# Substitutions in a nanobody designed against LexA

The target was the bacterial LexA repressor: MKSANLTPKQKKIFDFITSFYDKEGYAPSLAEIANKFKKSTTTIYQYVETLKEKGVLTKEDNTWRGISLSSGKSNIFLLGYIAAGEPIEAISNPESVDAPTSMLSGGGLHYALKVKGNSMVDEGIYDGDTVIIHRQETATNGQKVVALINGNEATLKKIYKEKSGFRLQPANSSIKPMFVKQLELRGAVVGIIRKDI

The starting nanobody, numbered sequentially along its chain, was: QVQLQESGGGLVQPGGSLRLSCAASGDVSSIIEIGWYRQSPGKQRELVATIWFNGSTDHVYSVKGRFTISRENAKNAWYLQMNSLKPEDTGVYYCHAWHRSWTTSWGQGTQVTVSS

Every structure and every verdict on binding here came from computational prediction, and none was measured.

## E33Y+N54R

The first mutant, E33Y+N54R, was predicted to be harmful relative to the starting design. In the nanobody's CDR1, E33 had formed a salt bridge with target R135, while N54 in CDR2 had rested against target F77. Tyrosine removed the negative charge, and arginine put a long, positive side chain beside an aromatic ring. Either could have mattered, but the mutant had no reliable pose to inspect. We stayed with the starting design.

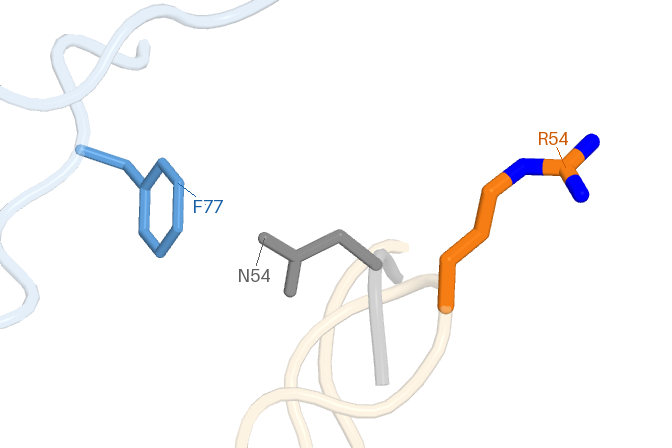
N54R is overlaid on the earlier pose near target F77, with the old side chain gray, the new one orange and target residues blue. Throughout, dashed lines are the polar contacts of just the one model drawn; a bond that most other predictions lack is treated as absent in the text.

## N54G+S56L

N54G+S56L, both in CDR2, was predicted to be very helpful. The binder's S56 had only grazed target N75 and F77, whereas leucine lay against F77 and P94, a good nonpolar match. G54 gave up asparagine's contact with F77 and just brushed target S92 and N93.

The pose moved as well. Binder I32 and W52 gained target A90, and W52 made a hydrogen bond to the backbone of target I91. In exchange, binder T50, W52 and F53 lost their respective contacts with target L109, F77 and P94. Glycine may have let the loop settle while leucine covered the hydrophobic surface, though we could not divide the credit. This became the best design so far.

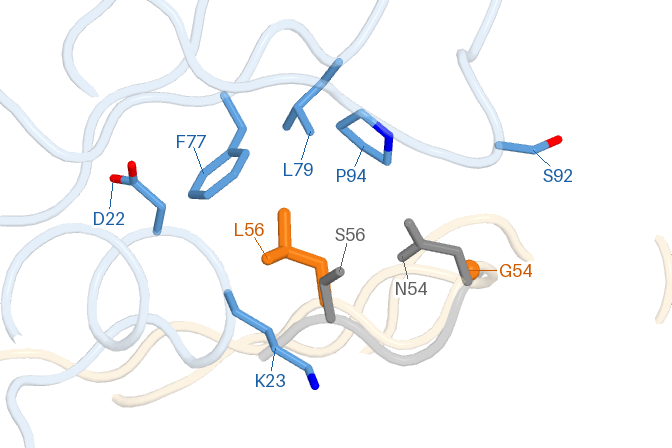
S56L and N54G are shown near target F77, S92 and P94, with the old binder laid onto the new pose.

## D58Y+H99F

Adding D58Y+H99F was predicted to be harmful. In CDR2, tyrosine touched target L109 just as aspartate had, and in CDR3 neither histidine nor phenylalanine at 99 kept a steady contact. The pose shifted, bringing binder W102 against target R186 but separating binder L47, W52 and V60 from target R135, A90 and L109, respectively. The extra bulk may have nudged the nanobody out of place, and both substitutions were dropped.

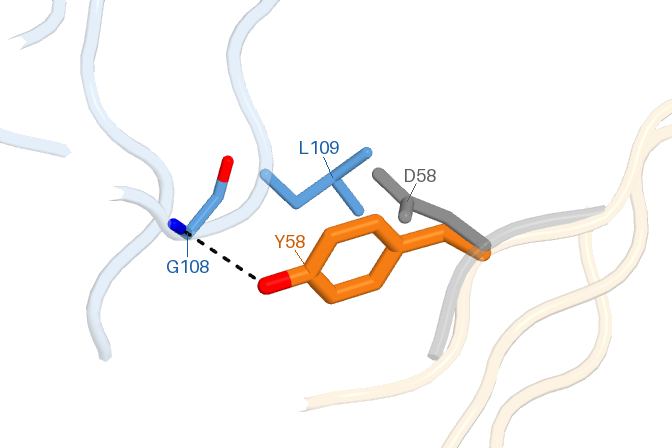
D58Y is shown beside target G108 and L109, with the old binder laid onto the new pose.

## T50D+H59N

The CDR2 pair T50D+H59N was predicted to be severely harmful. Binder T50 had lightly touched target L109 and R135, and H59 had skimmed L109. Such faint contacts did not explain so large a loss, and the mutant's pose was too uncertain to help. Perhaps aspartate put a charge in a sheltered spot, or the pair disturbed the nanobody's own structure. Neither was kept.

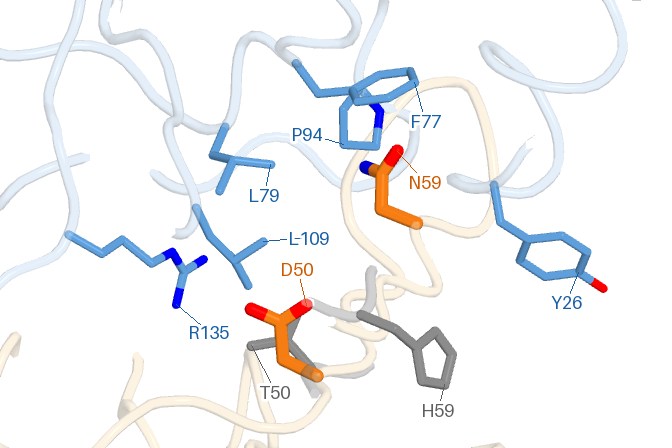
T50D and H59N are overlaid on the earlier pose, with target L109 and R135 among the residues drawn.

## D58V+R100W

D58V+R100W was also predicted to be very harmful. Binder D58 had leaned on target L109, and R100 in CDR3 had only just reached target I88. Hydrophobic replacements might seem to suit those neighbors, yet no dependable pose emerged. The old contacts offered little explanation, and we set the mutant aside.

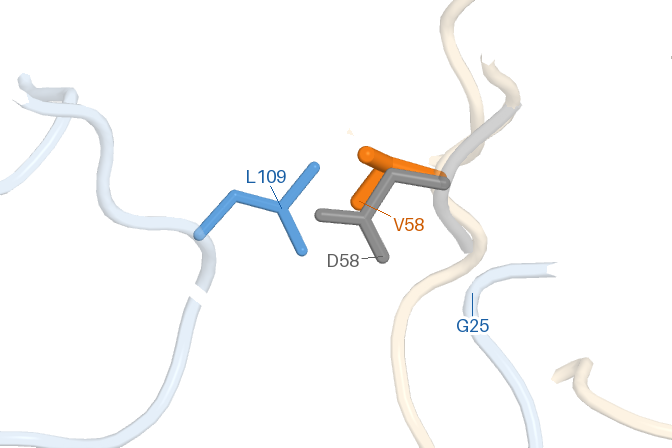
D58V is overlaid on the earlier pose near target G25 and L109.

## W52S+L56Q

For W52S+L56Q, the prediction was again strongly harmful. The binder's W52 had covered target L79, A90, I91 and P94 and hydrogen-bonded to the I91 backbone, while L56 had covered F77 and P94. Serine was far too small to replace an indole ring, and glutamine brought a polar end to a nonpolar patch. There was no trustworthy new pose, but stripping CDR2 of its hydrophobic surface was a likely cause. Tryptophan and leucine stayed.

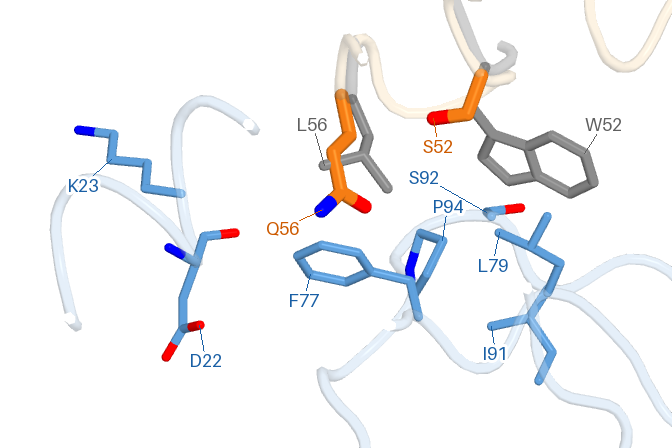
W52S and L56Q are overlaid on the earlier pose near target F77, L79, I91 and P94.

## T57Y+D58G

T57Y+D58G, in CDR2, was predicted to be highly harmful. Binder position 57 had no lasting target contact as either threonine or tyrosine. Glycine at 58 lost target L109 and merely grazed L69, with the nanobody now in a different pose altogether. Removing that side chain may have loosened the strand, although tyrosine could have contributed. The best design so far was unchanged.

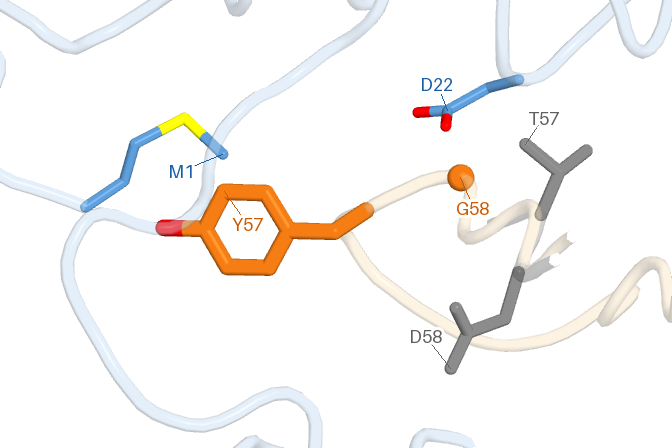
T57Y and D58G are shown with target M1 and D22, the old binder laid onto the new pose.

## D58F+T103H

The combination D58F+T103H was predicted to be harmful. Locally, it looked attractive: binder F58 retained target L109, and in CDR3, H103 replaced threonine's glancing contacts by resting on target L148 and E184 and hydrogen-bonding to E184 and the G151 backbone.

But the pose shifted. Binder W102 gained target R186, while L47, W52 and V60 lost the same contacts as in the D58Y mutant. That repetition suggested that an aromatic ring at 58 was the problem, though it was never tried alone. We carried neither substitution forward.

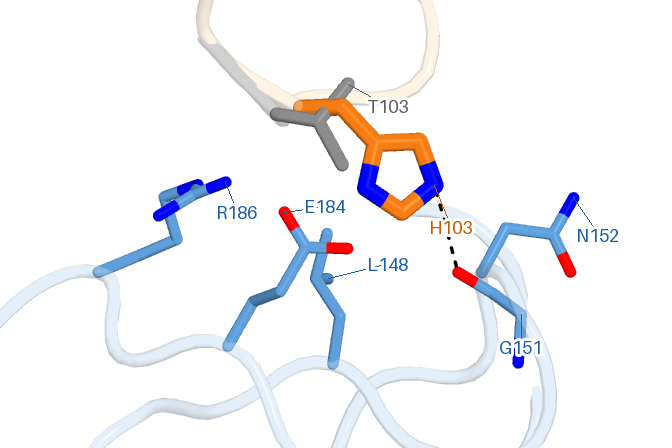
T103H is shown near target L148, G151 and E184, with the old binder laid onto the new pose.

## S101R+T104S

In CDR3, S101R+T104S was predicted to be helpful. Binder S101 had hardly reached target L148 and N152, whereas the longer arginine lay against N152. T104 had only skirted target E184 and R186, but serine hydrogen-bonded to R186 and, through its backbone, to E184. Binder W102 also picked up target A90. Losing threonine's methyl group may have allowed a closer approach to this polar strand. The pair became part of the best design so far.

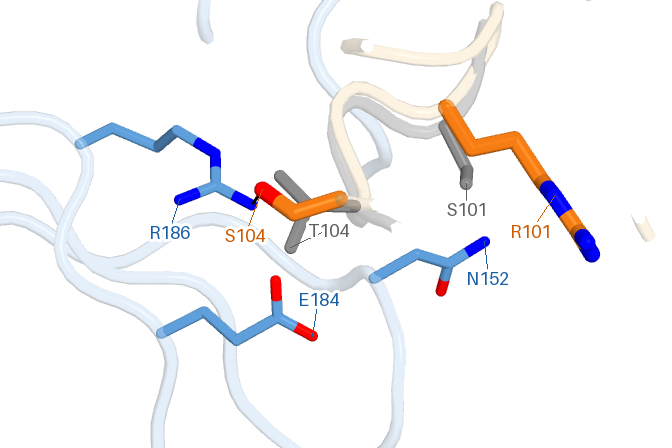
S101R and T104S are shown beside target N152, E184 and R186.

## R101G+W102F

R101G+W102F, which overwrote that new arginine, was predicted to be helpful too. Binder G101 gave up target N152 and formed a backbone-to-backbone hydrogen bond with target I88. F102 kept tryptophan's contacts with target L79, I88, A90 and L113, along with its backbone hydrogen bond to R186. It lost Y111 and the indole's hydrogen bond to the I88 backbone.

Elsewhere, binder T103 took over the N152 contact, framework Y37 hydrogen-bonded to target E137, and S104 lost its backbone bond to E184. Flexible glycine and a smaller ring plausibly let the loop's own backbone pair with I88. This mutant was now the best design so far.

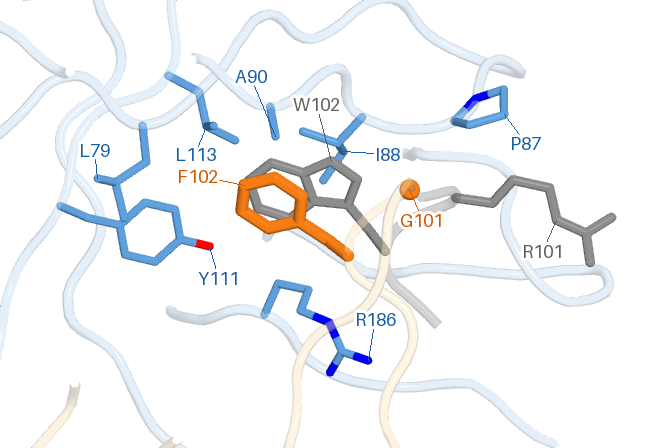
W102F and R101G are shown among target L79, I88, A90, Y111, L113 and R186.

## G101I+T103W

G101I+T103W was predicted to be markedly harmful. Binder G101 had paired with the backbone of target I88, and T103 had sat against target N152. Branched isoleucine could have restricted the loop, and tryptophan could have crowded it, but the mutant could not be placed reliably enough to tell. Both were discarded.

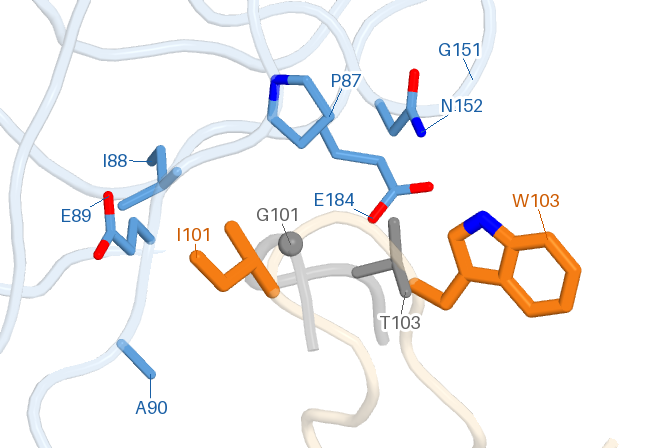
G101I and T103W are overlaid on the earlier pose near target I88, E89 and N152.

## F102D+S104L

The prediction for F102D+S104L was very harmful as well. Aspartate put a charge where the binder's F102 had nestled among target L79, I88, A90 and L113. Leucine removed the hydroxyl of S104, which had been hydrogen-bonded to target R186. No credible pose remained, probably because the chemistry was mismatched at one or both sites, and we kept the previous residues.

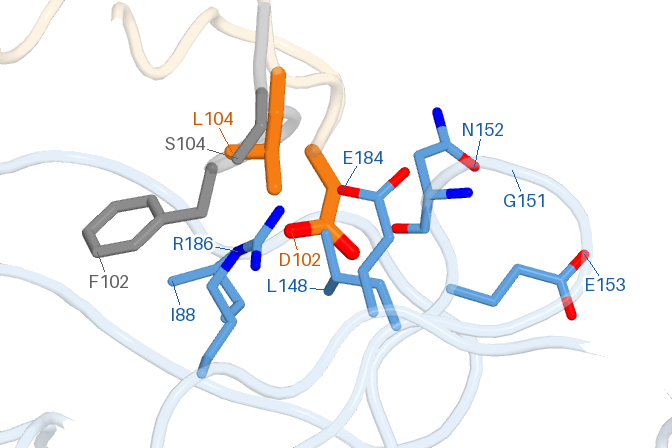
F102D and S104L are overlaid on the earlier pose near target I88, E184 and R186.

## E33L+D58P

E33L+D58P was predicted to be strongly harmful. Binder L33 could not form the salt bridge with target R135 and only brushed it and L79. P58 left target L109 and faintly touched Y26. In the shifted pose, binder Y37 and T50 hydrogen-bonded to R135, and W52 moved onto target F77, losing L79, A90 and its bond to the I91 backbone. The missing charge, proline's rigid backbone or both may have displaced the nanobody. Neither substitution was retained.

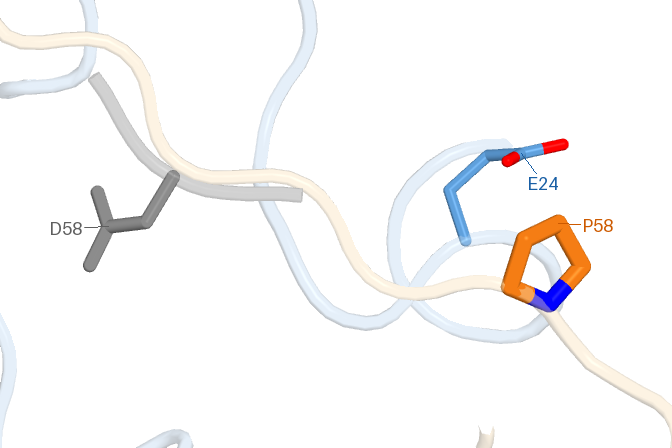
D58P is shown with target E24, the old binder laid onto the new pose.

## G55L+D58E

G55L+D58E, in CDR2, was predicted to be harmless, with no clear gain. Binder position 55 stayed clear of any steady contact, while E58 kept target L109 and reached F77. Meanwhile binder I32, F53 and L56 lost target A90, I91 and P94, respectively. Of the replacements tried at 58, only this acidic one came without a predicted cost, hinting that the carboxylate mattered, although no salt bridge explained why. The best design so far stood.

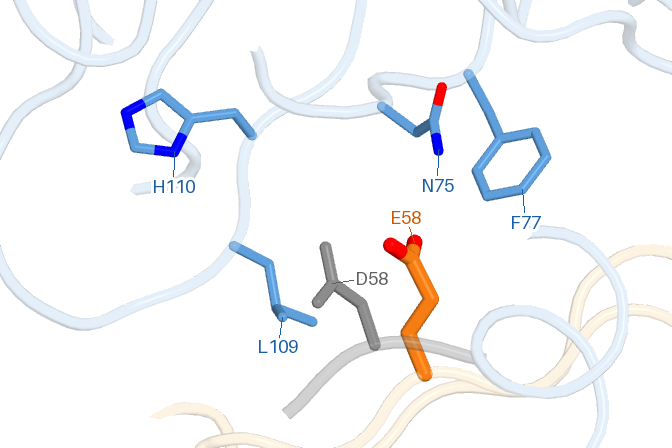
D58E is shown near target N75, F77, L109 and H110.

## E33D+L56Y

E33D+L56Y was likewise predicted to be harmless, leaving things about level. The shorter D33 preserved the binder's salt bridge with target R135. Y56 still lay against target F77 but lost P94, and binder S104 gained a hydrogen bond to target E184. An acid at 33 and a large, mostly nonpolar side chain at 56 apparently sufficed. With no advantage, the pair was not adopted.

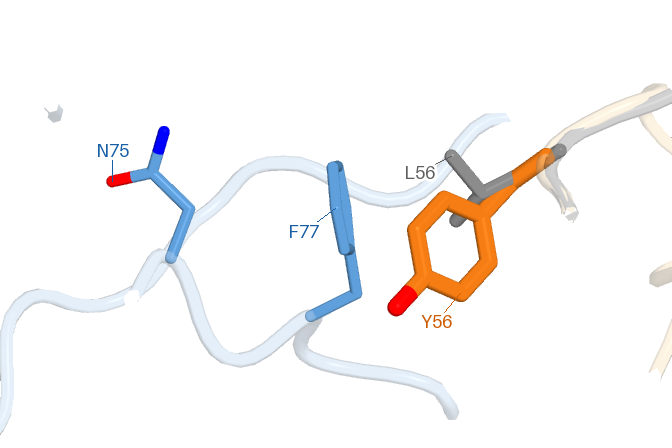
L56Y is shown near target N75 and F77, with the old binder laid onto the new pose.

## The resulting design and what LexA favored

The best design overall carried N54G+S56L+S101G+W102F+T104S. It was predicted to bind far better than the start, with a confidently modelled interface.

Its sequence was: QVQLQESGGGLVQPGGSLRLSCAASGDVSSIIEIGWYRQSPGKQRELVATIWFGGLTDHVYSVKGRFTISRENAKNAWYLQMNSLKPEDTGVYYCHAWHRGFTSSWGQGTQVTVSS

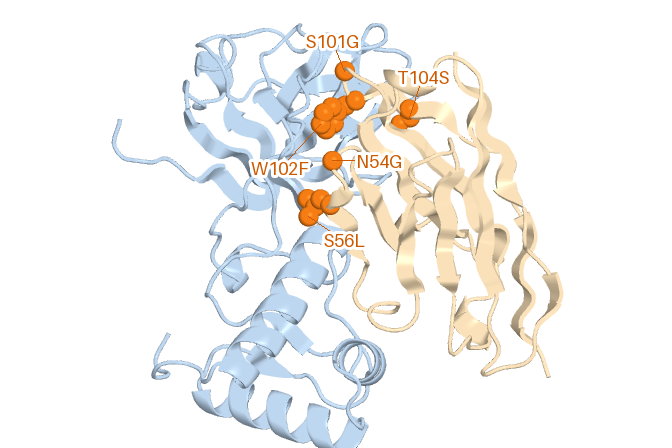
The whole final complex shows the target in pale blue, the binder in pale orange and the side chains that differ from the start as orange spheres.

So what did this target want? Because substitutions came in pairs, each positional preference remained an inference. The predictions favored hydrophobic cover from two binder loops. In CDR2, that meant tryptophan at 52 over target L79, A90 and P94, and leucine or tyrosine at 56 against F77. In CDR3, it meant an aromatic ring at 102 among target L79, I88, A90 and L113.

Around those anchors, they favored an acid at binder 33 facing target R135, an acid at 58 beside target L109, and a small hydroxyl side chain at 104 for target R186. Glycine at 54 and 101 accompanied predicted gains, the latter pairing with the target's backbone. Binder W98 and framework Y37, L47 and V60 supplied further contacts but were never varied.

The predictions argued against small or charged replacements for the aromatic anchors, against removing either acid, against aspartate at 50 paired with asparagine at 59, and against adding bulk at 101 and 103 together. Above all, they favored keeping the whole interface seated, since new local contacts did not make up for a pose that lost its hold elsewhere.